Designing a minibinder against a UspA domain

The target is a UspA domain-containing protein from Secundilactobacillus, a member of the universal stress protein family. The site runs from an acidic helix bearing an exposed tryptophan, across neighboring strands and loops, to a helix carrying basic side chains.

Target sequence: MPEQGNYVVVAMENTKNANRIFKYAIELAEERHKAVYGIYVIDTVQNLPYDEDQWETWIETQEALGTFNMQRHSEMAAEADIRFIWSVMYGDPVRKIARFANLDNVCHLVMGAYGERHLAMDLLGHKVPEILSHVRENVTLVH

The starting binder has 73 residues, forming three helices and a tail: MKKKKKKKKLIKKMLKFAKRILDKNRKTNRNEGAIEIFLRFIEKIEGSTEKEMFEAFREFLVELDEQEDEPPI

Backbone model:
Amino acid sequence: MPEQGNYVVVAMENTKNANRIFKYAIELAEERHKAVYGIYVIDTVQNLPYDEDQWETWIETQEALGTFNMQRHSEMAAEADIRFIWSVMYGDPVRKIARFANLDNVCHLVMGAYGERHLAMDLLGHKVPEILSHVRENVTLVH
Amino acid sequence: MKKKKKKKKLIKKMLKFAKRILDKNRKTNRNEGAIEIFLRFIEKIEGSTEKEMFEAFREFLVELDEQEDEPPI
Repeated sequence: MPEQGNYVVVAMENTKNANRIFKYAIELAEERHKAVYGIYVIDTVQNLPYDEDQWETWIETQEALGTFNMQRHSEMAAEADIRFIWSVMYGDPVRKIARFANLDNVCHLVMGAYGERHLAMDLLGHKVPEILSHVRENVTLVH
Repeated sequence: MKKKKKKKKLIKKMLKFAKRILDKNRKTNRNEGAIEIFLRFIEKIEGSTEKEMFEAFREFLVELDEQEDEPPI
């Protein structure tokens, strides 16, 4: 049976592991002749500062970090001749990642694995079991 | 008195922030779903503590974003 879907979805993190996660998604897409769709979810549910005077600076920082990572990843995708598009999103990473991973034109989800240190980073790690419970596609967890 | 004024200022900041997020997503259509979500948020924060208002606000932002989340693929 031919593989379903045209996209490997990669859930991007603002961590030092971001490049390793993305490289794995690119390699998988090369192997399967697929495109890559990157999603960067700014967690406004858990990470919105309680000090509302800091919200604008916080969101601008998150958007800038996401854009910087995606520009770098665009260069990596171009070098591999892989079609890459990406989005910055807001809300609950569990819901967002599962929704996009379950789209009819998506065949695979790549994301970082649980087990990273808890040094106040925007990590998906503790959310991984919940995300997996909602995803119907194959998932690769990158350590 | 001071509590009511502080709460009103917080609500204004919350709405300004929500508008920024909606504008960043470049959504021009404010459908009936978004209005209903906004009204539920306002109802939830009546009589709420600041902590409860922040919790309600986080859910409100999630609900709004789900209404306007159109996949590019």

No binding measurements enter this account; every structure and outcome is a prediction. Each candidate is made from the best design so far, the incumbent, and replaces it only by ranking better. Mutated residues always belong to the binder, and the partners they touch belong to the target.

1. Phe57 and Arg58, in the third helix, both go to Asn. Phe57 rests against Leu48 and Trp55, while Arg58 touches Val45 and hydrogen-bonds to its backbone. The candidate ranks worse and has no reliable docked model. Small, polar Asn is probably a poor cover for this hydrophobic patch, though either mutation could be responsible.

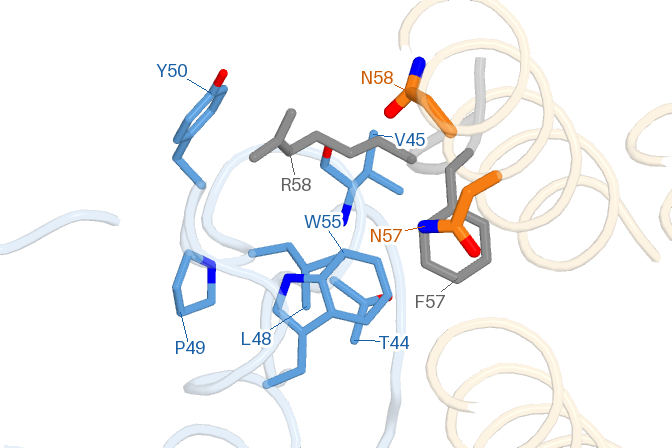
Phe57 to Asn and Arg58 to Asn near target Val45, Leu48 and Trp55, with old side chains gray, new ones orange and target residues blue. The close-ups each come from a single predicted structure, whose polar contacts are dashed; the discussion ignores those that don't recur across predictions.

2. Phe54 to Leu, Arg58 to Ile and Glu66 to Leu all alter the third helix. Phe54 contacts Trp55, Arg58 holds Val45, and Glu66 grazes Arg95 and Lys96. Computed binding goes down, and the binder's placement becomes uncertain. Greasier side chains may not make up for a lost aromatic ring and hydrogen bond.

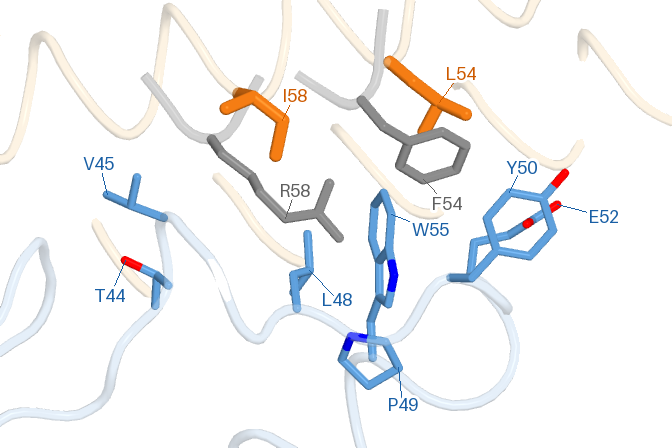
Arg58 to Ile and Phe54 to Leu beside target Val45, Leu48 and Trp55.

3. In the first helix, Phe17 goes to Trp and Arg20 to Asn. Phe17 meets Leu48, Trp55 and Ile59; Arg20 touches Ile59 and forms salt bridges with Glu56, Glu60 and Glu63. The result is a predicted loss, without a dependable pose. Trp may crowd the interface, and Asn lacks the charge and reach to pair with those glutamates.

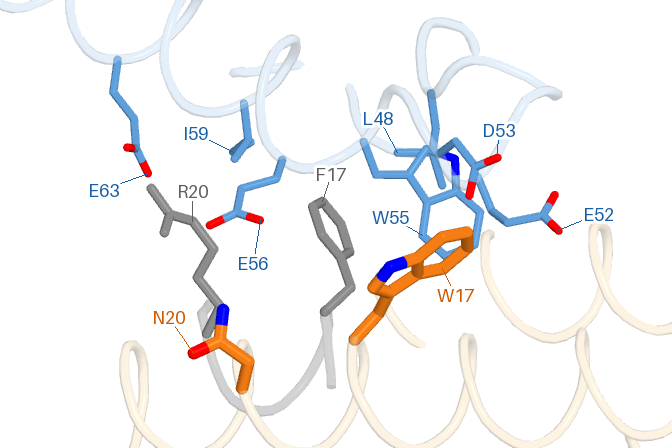
Phe17 to Trp and Arg20 to Asn, superposed near target Trp55, Glu56, Ile59 and Glu63.

4. Leu10 to Glu changes a first-helix residue lying against Glu52, while Arg58 to Ile again changes the partner of Val45. This pair ranks worse, with no trustworthy placement. Glu10 would plausibly be repelled by the acidic helix, but its effect cannot be separated from that of Ile58.

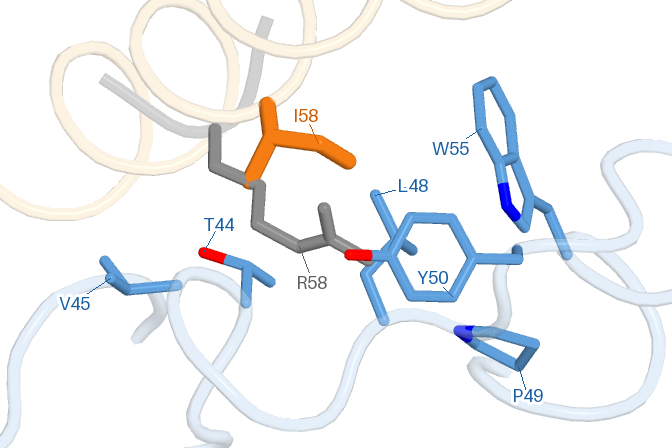
Arg58 to Ile, superposed near target Thr44, Val45 and Leu48.

5. Met14, which leans on Trp55 from the first helix, goes to Glu, and Glu66, at the fringe of Arg95 and Lys96, goes to Asp. Predicted binding falls, and the docking is unresolved. The likelier culprit is Glu14, which would bring negative charge to a tryptophan surrounded by acids.

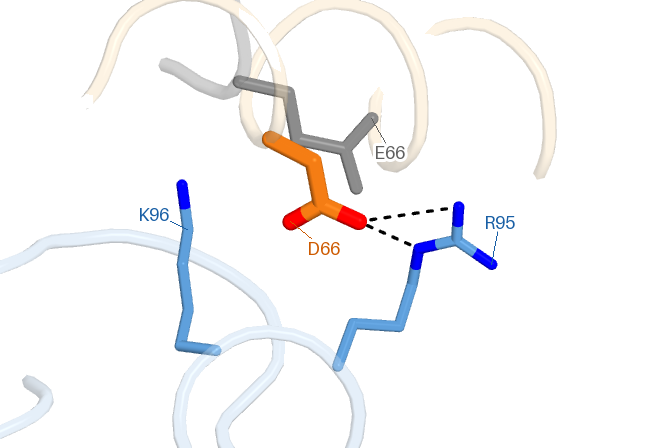
Glu66 to Asp beside target Arg95 and Lys96.

6. Asp69 to Ser alters a tail residue that pairs with Lys96, touches Phe100 and hydrogen-bonds through its backbone to Arg99. The ranking hardly moves, so the incumbent stays. Ser keeps only the backbone bond, and binder Glu66 now meets Arg95. The acid at position 69 appears dispensable in this design.

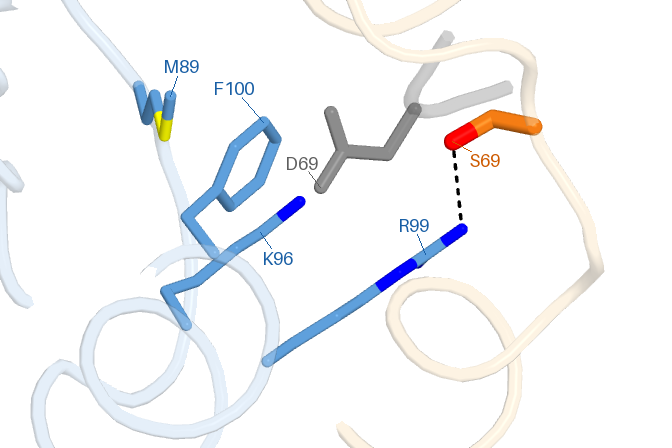
Asp69 to Ser near target Lys96, Arg99 and Phe100.

7. Ile42 to Val trims a second-helix residue that makes no lasting contact with the target. The outcome is a predicted gain, and Val42 is carried forward. Val also stays clear of the target, but binder Asn25 now hydrogen-bonds to the Tyr90 backbone, binder Phe54 reaches Glu52, and binder Lys27 comes near the like-charged Lys96. A shift in how the helices settle could be the cause; the contacts offer no direct explanation.

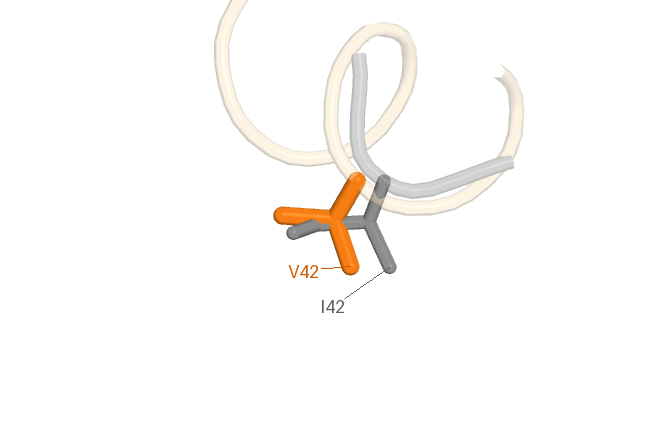
Ile42 to Val in superposed binders, with no target residue near enough to draw.

8. Asp65 to Lys accompanies Pro72 to Ser. Asp65, in the third helix, sits against Gly91 near Asp92 and forms salt bridges with Arg95 and Lys96; Pro72, in the tail, touches Tyr37 and Ile85. The candidate ranks far worse and finds no credible pose. Reversing a charge next to basic residues is the natural suspect, although Ser72 may contribute.

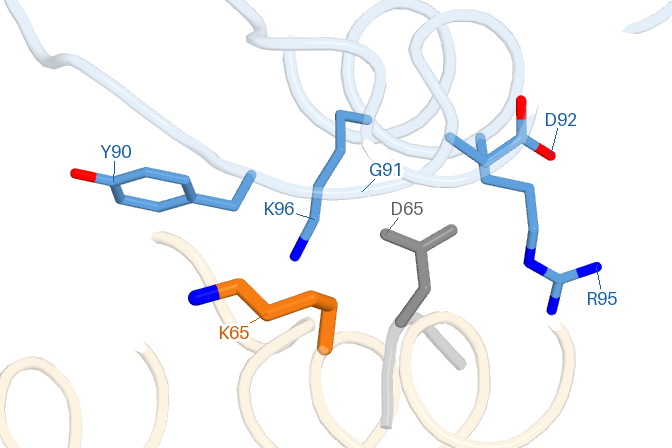
Asp65 to Lys near target Asp92, Arg95 and Lys96.

9. Phe17 goes to Thr and Pro72 to Arg. In the incumbent, Phe17 contacts Thr44, Leu48 and Ile59, and Pro72 lies on Tyr37 and Ile85. Computed binding goes up sharply, making this the new incumbent. Thr17 touches Trp55 and Ile59, while Arg72 only skims Tyr37, Phe100 and Leu103. Binder Leu10 moves from Glu52 to Trp55, binder Lys13 switches its salt bridge from Asp53 to Glu56, and binder Lys16 loses Glu56. A smaller residue at 17 may let the first helix seat differently, but neither mutation is tested alone.

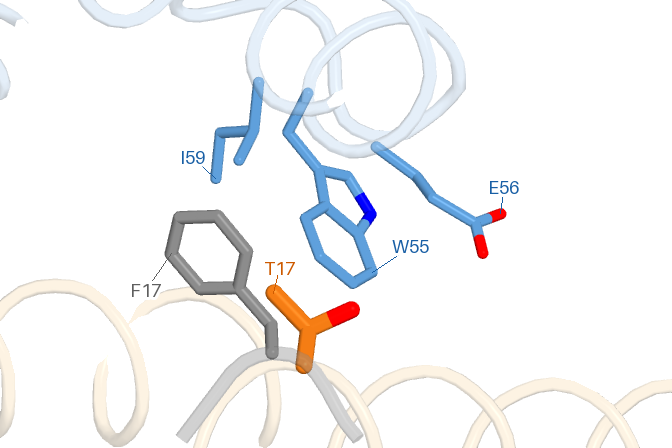
Phe17 to Thr, superposed beside target Trp55, Glu56 and Ile59.

10. This candidate combines Lys24 to Asn, Leu61 to Met and Glu68 to Arg. Lys24 rests on Tyr90, Leu61 on Thr44, and Glu68 brushes Arg99. It ranks worse. Asn24 adds a hydrogen bond to the Val88 backbone and Met61 extends to Tyr90, while Arg68 has no stable partner. Repulsion between Arg68 and the basic helix is possible, but the new contacts do not explain the decline.

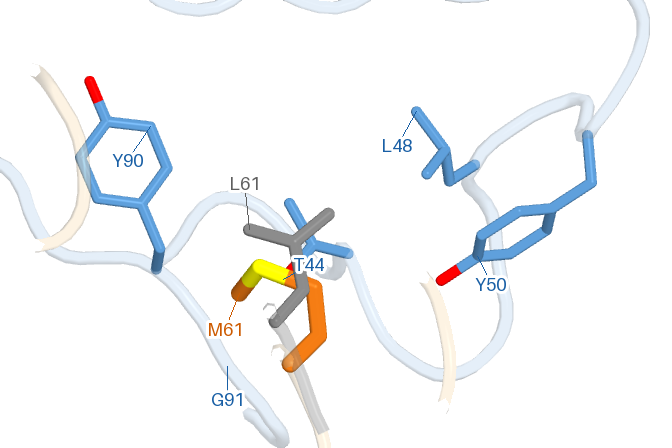
Leu61 to Met near target Thr44, Tyr90 and Gly91.

11. Met14, still against Trp55, goes to Leu. Predicted binding is essentially unchanged, and Met stays. Leu makes the same contact, suggesting that either nonpolar side chain serves here.

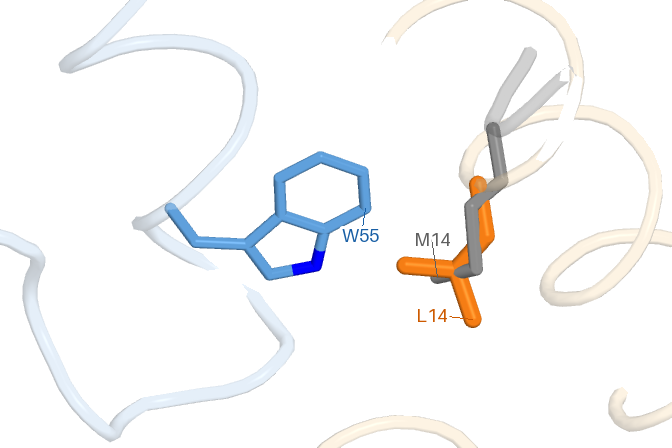
Met14 to Leu beside target Trp55.

12. Asp65 to Glu is paired with Arg72 to Gly. Asp65 now touches Gly91, hydrogen-bonds to the Asp92 backbone, bonds to Arg95 through its own backbone and pairs with Lys96. Arg72 makes only glancing contacts. A large predicted loss follows. Glu65 keeps the hydrogen bonds but loses the Lys96 salt bridge, and binder Ile73 leaves Phe100. The longer acid may misplace its charge, or Gly may loosen the tail.

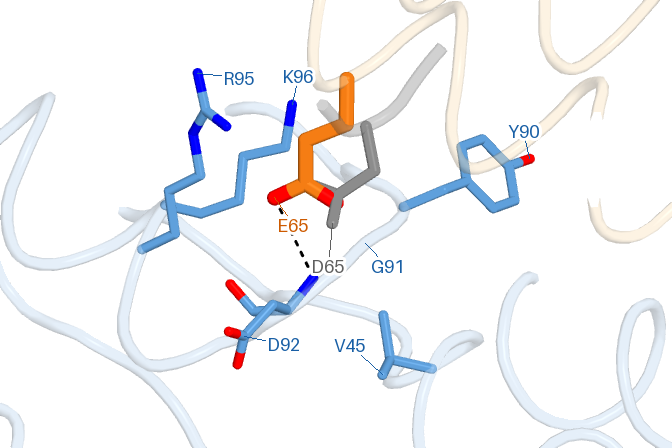
Asp65 to Glu near target Gly91, Asp92, Arg95 and Lys96.

13. Leu10 goes to Lys, Arg58 to Ala and Asp65 to Gln. Leu10 contacts Trp55, Arg58 now contacts Tyr50, and Asp65 pairs with Lys96. The combination ranks far worse. Lys10 gains a salt bridge to Glu52, but Ala58 has no persistent contact, and neutral Gln65 retains the Asp92 hydrogen bond without any salt bridge. Losing Asp65 is common to all the steep declines, which implicates it without isolating it.

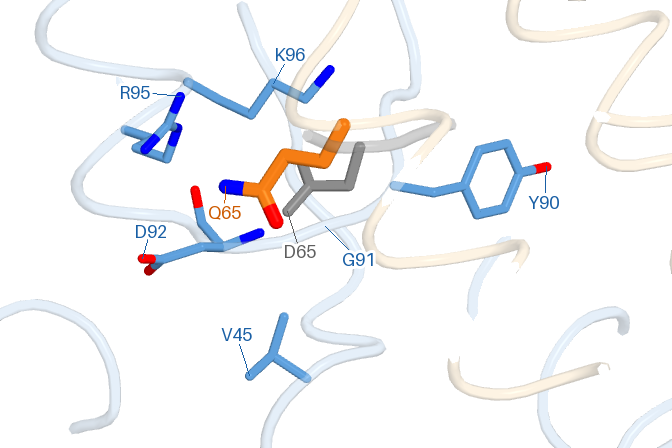
Asp65 to Gln near target Asp92, Arg95 and Lys96.

14. The mutations are Lys2 to Ser, Met14 to Leu and Thr28 to Ile. Lys2 has no regular partner, Met14 touches Trp55, and Thr28, farther along the first helix, touches Met89. Computed binding goes up, and all three are carried forward. Ile28 spans Met89 and Phe100, and binder Lys24 reaches Val88, while binder residues 10, 14 and 17 let go of Trp55. Since Ser2 stays off the target and Leu14 alone made little difference, better hydrophobic packing by Ile28 is the most plausible reason.

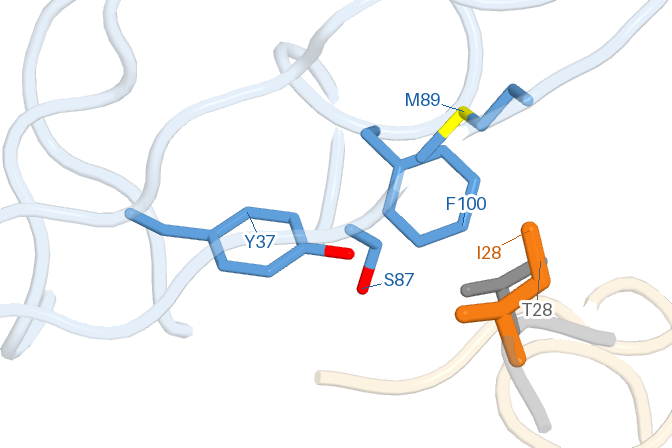
Thr28 to Ile near target Met89 and Phe100.

15. Leu22 to Phe changes a first-helix residue with no consistent target contact, and Glu66 to Arg changes one that grazes Arg95. The candidate ranks about level with the incumbent, which is retained. Phe22 remains off the interface, and Arg66 bonds to Arg95 through its backbone. Neither side chain seems to matter much to the target.

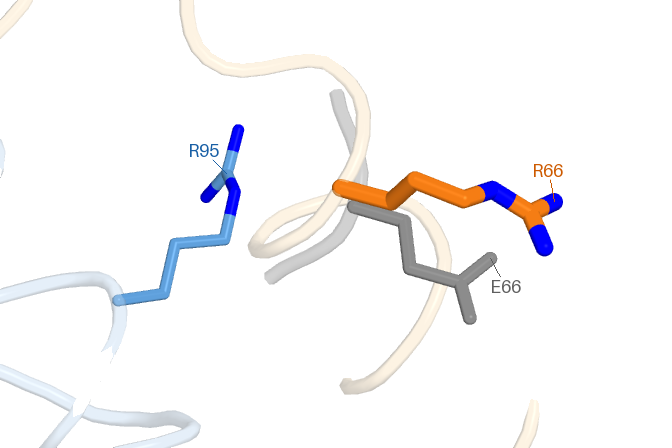
Glu66 to Arg beside target Arg95.

16. Phe54, lying against Glu52 and Trp55, goes to Arg. This single mutation brings a predicted loss. Arg54 still touches both, hydrogen-bonds to the Glu52 backbone and forms salt bridges with Asp53 and Glu56, though binder Lys51 loses its bridge to Glu52. Exposed salt bridges compete with water and may be worth less than an aromatic ring against Trp55.

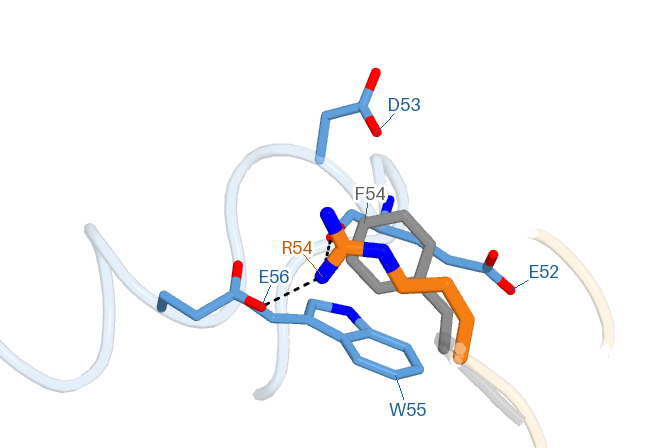
Phe54 to Arg among target Glu52, Asp53, Trp55 and Glu56.

17. Asn25 goes to Phe and Asp69 to Gly. Asn25 by now has no lasting partner, while Asp69 holds Arg99 by a salt bridge and a backbone hydrogen bond. The pair ranks worse. Phe25 merely brushes Lys96, and Gly69 releases Arg99. Ser kept that backbone bond earlier, so Gly's flexibility may matter more than the missing charge, though Phe25 could also be responsible.

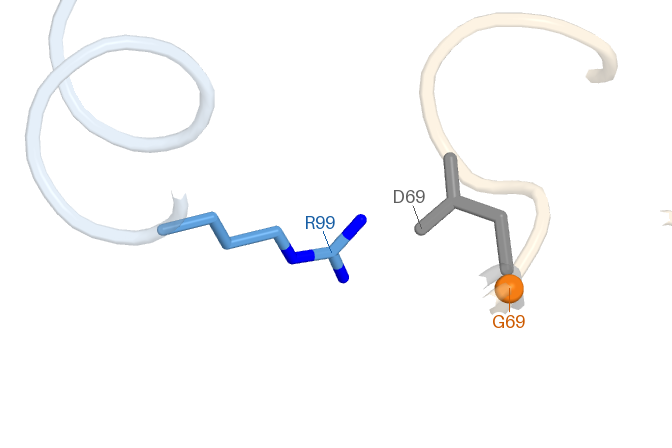
Asp69 to Gly beside target Arg99.

18. Asn25 to Phe returns with Glu50 to Pro, changing a third-helix acid that sits near the like-charged Asp53. Computed binding goes down. Pro50 removes that repulsion but scarcely reaches Glu52. As in the previous candidate, binder Arg20 loses packing against Glu63 and binder Lys51 loses its salt bridge, which points toward the shared Phe25. Proline could also disturb the helix.

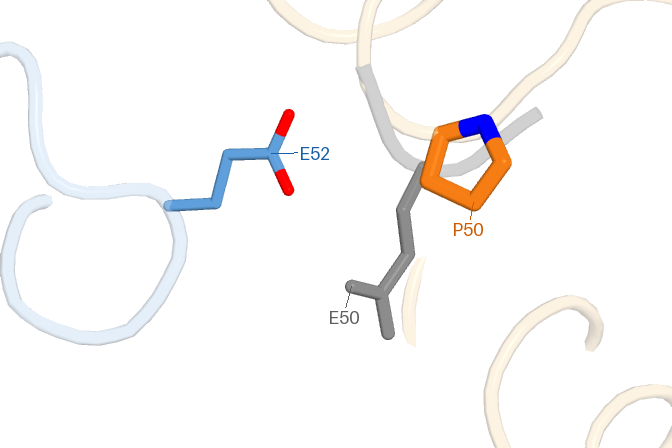
Glu50 to Pro beside target Glu52.

The best design is candidate 14, which ranks far better than the start and has a confidently predicted interface. It carries Lys2 to Ser, Met14 to Leu, Phe17 to Thr, Thr28 to Ile, Ile42 to Val and Pro72 to Arg.

Final sequence: MSKKKKKKKLIKKLLKTAKRILDKNRKINRNEGAIEIFLRFVEKIEGSTEKEMFEAFREFLVELDEQEDEPRI

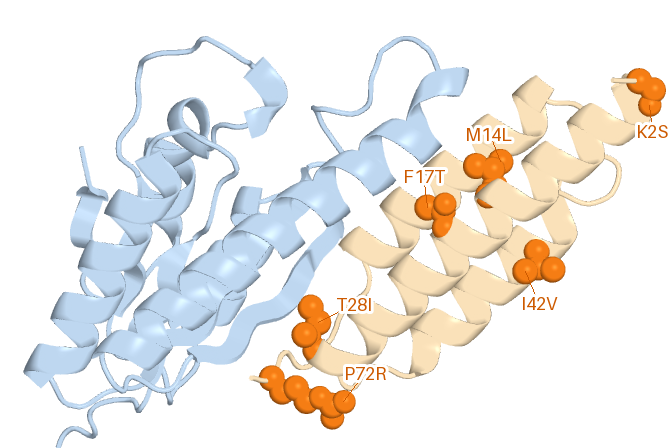
The final complex, with the target pale blue, the binder pale orange and side chains that differ from the start shown as orange spheres.

The predictions favor aromatic cover for target Trp55, supplied by binder Phe54 and Phe57 with Arg58 alongside. They favor a short acid at binder position 65, facing target Arg95 and Lys96. Along the binder's first helix, the preferred design has small Thr17 against Ile59, Arg20 paired with Glu63, Ile21 and Lys24 on Tyr90, and hydrophobic Ile28 on Met89 and Phe100. In its tail, position 69 bonds through its backbone to Arg99, while nonpolar Pro71 and Ile73 cover Phe100 and Leu103.

The clearest thing to avoid is trading binder Phe54 for Arg, despite the added salt bridges. Evidence from combined mutations also argues against replacing Asp65 or Arg58, placing acids at binder positions 10 or 14, putting Phe at 25, or adding glycine to the tail.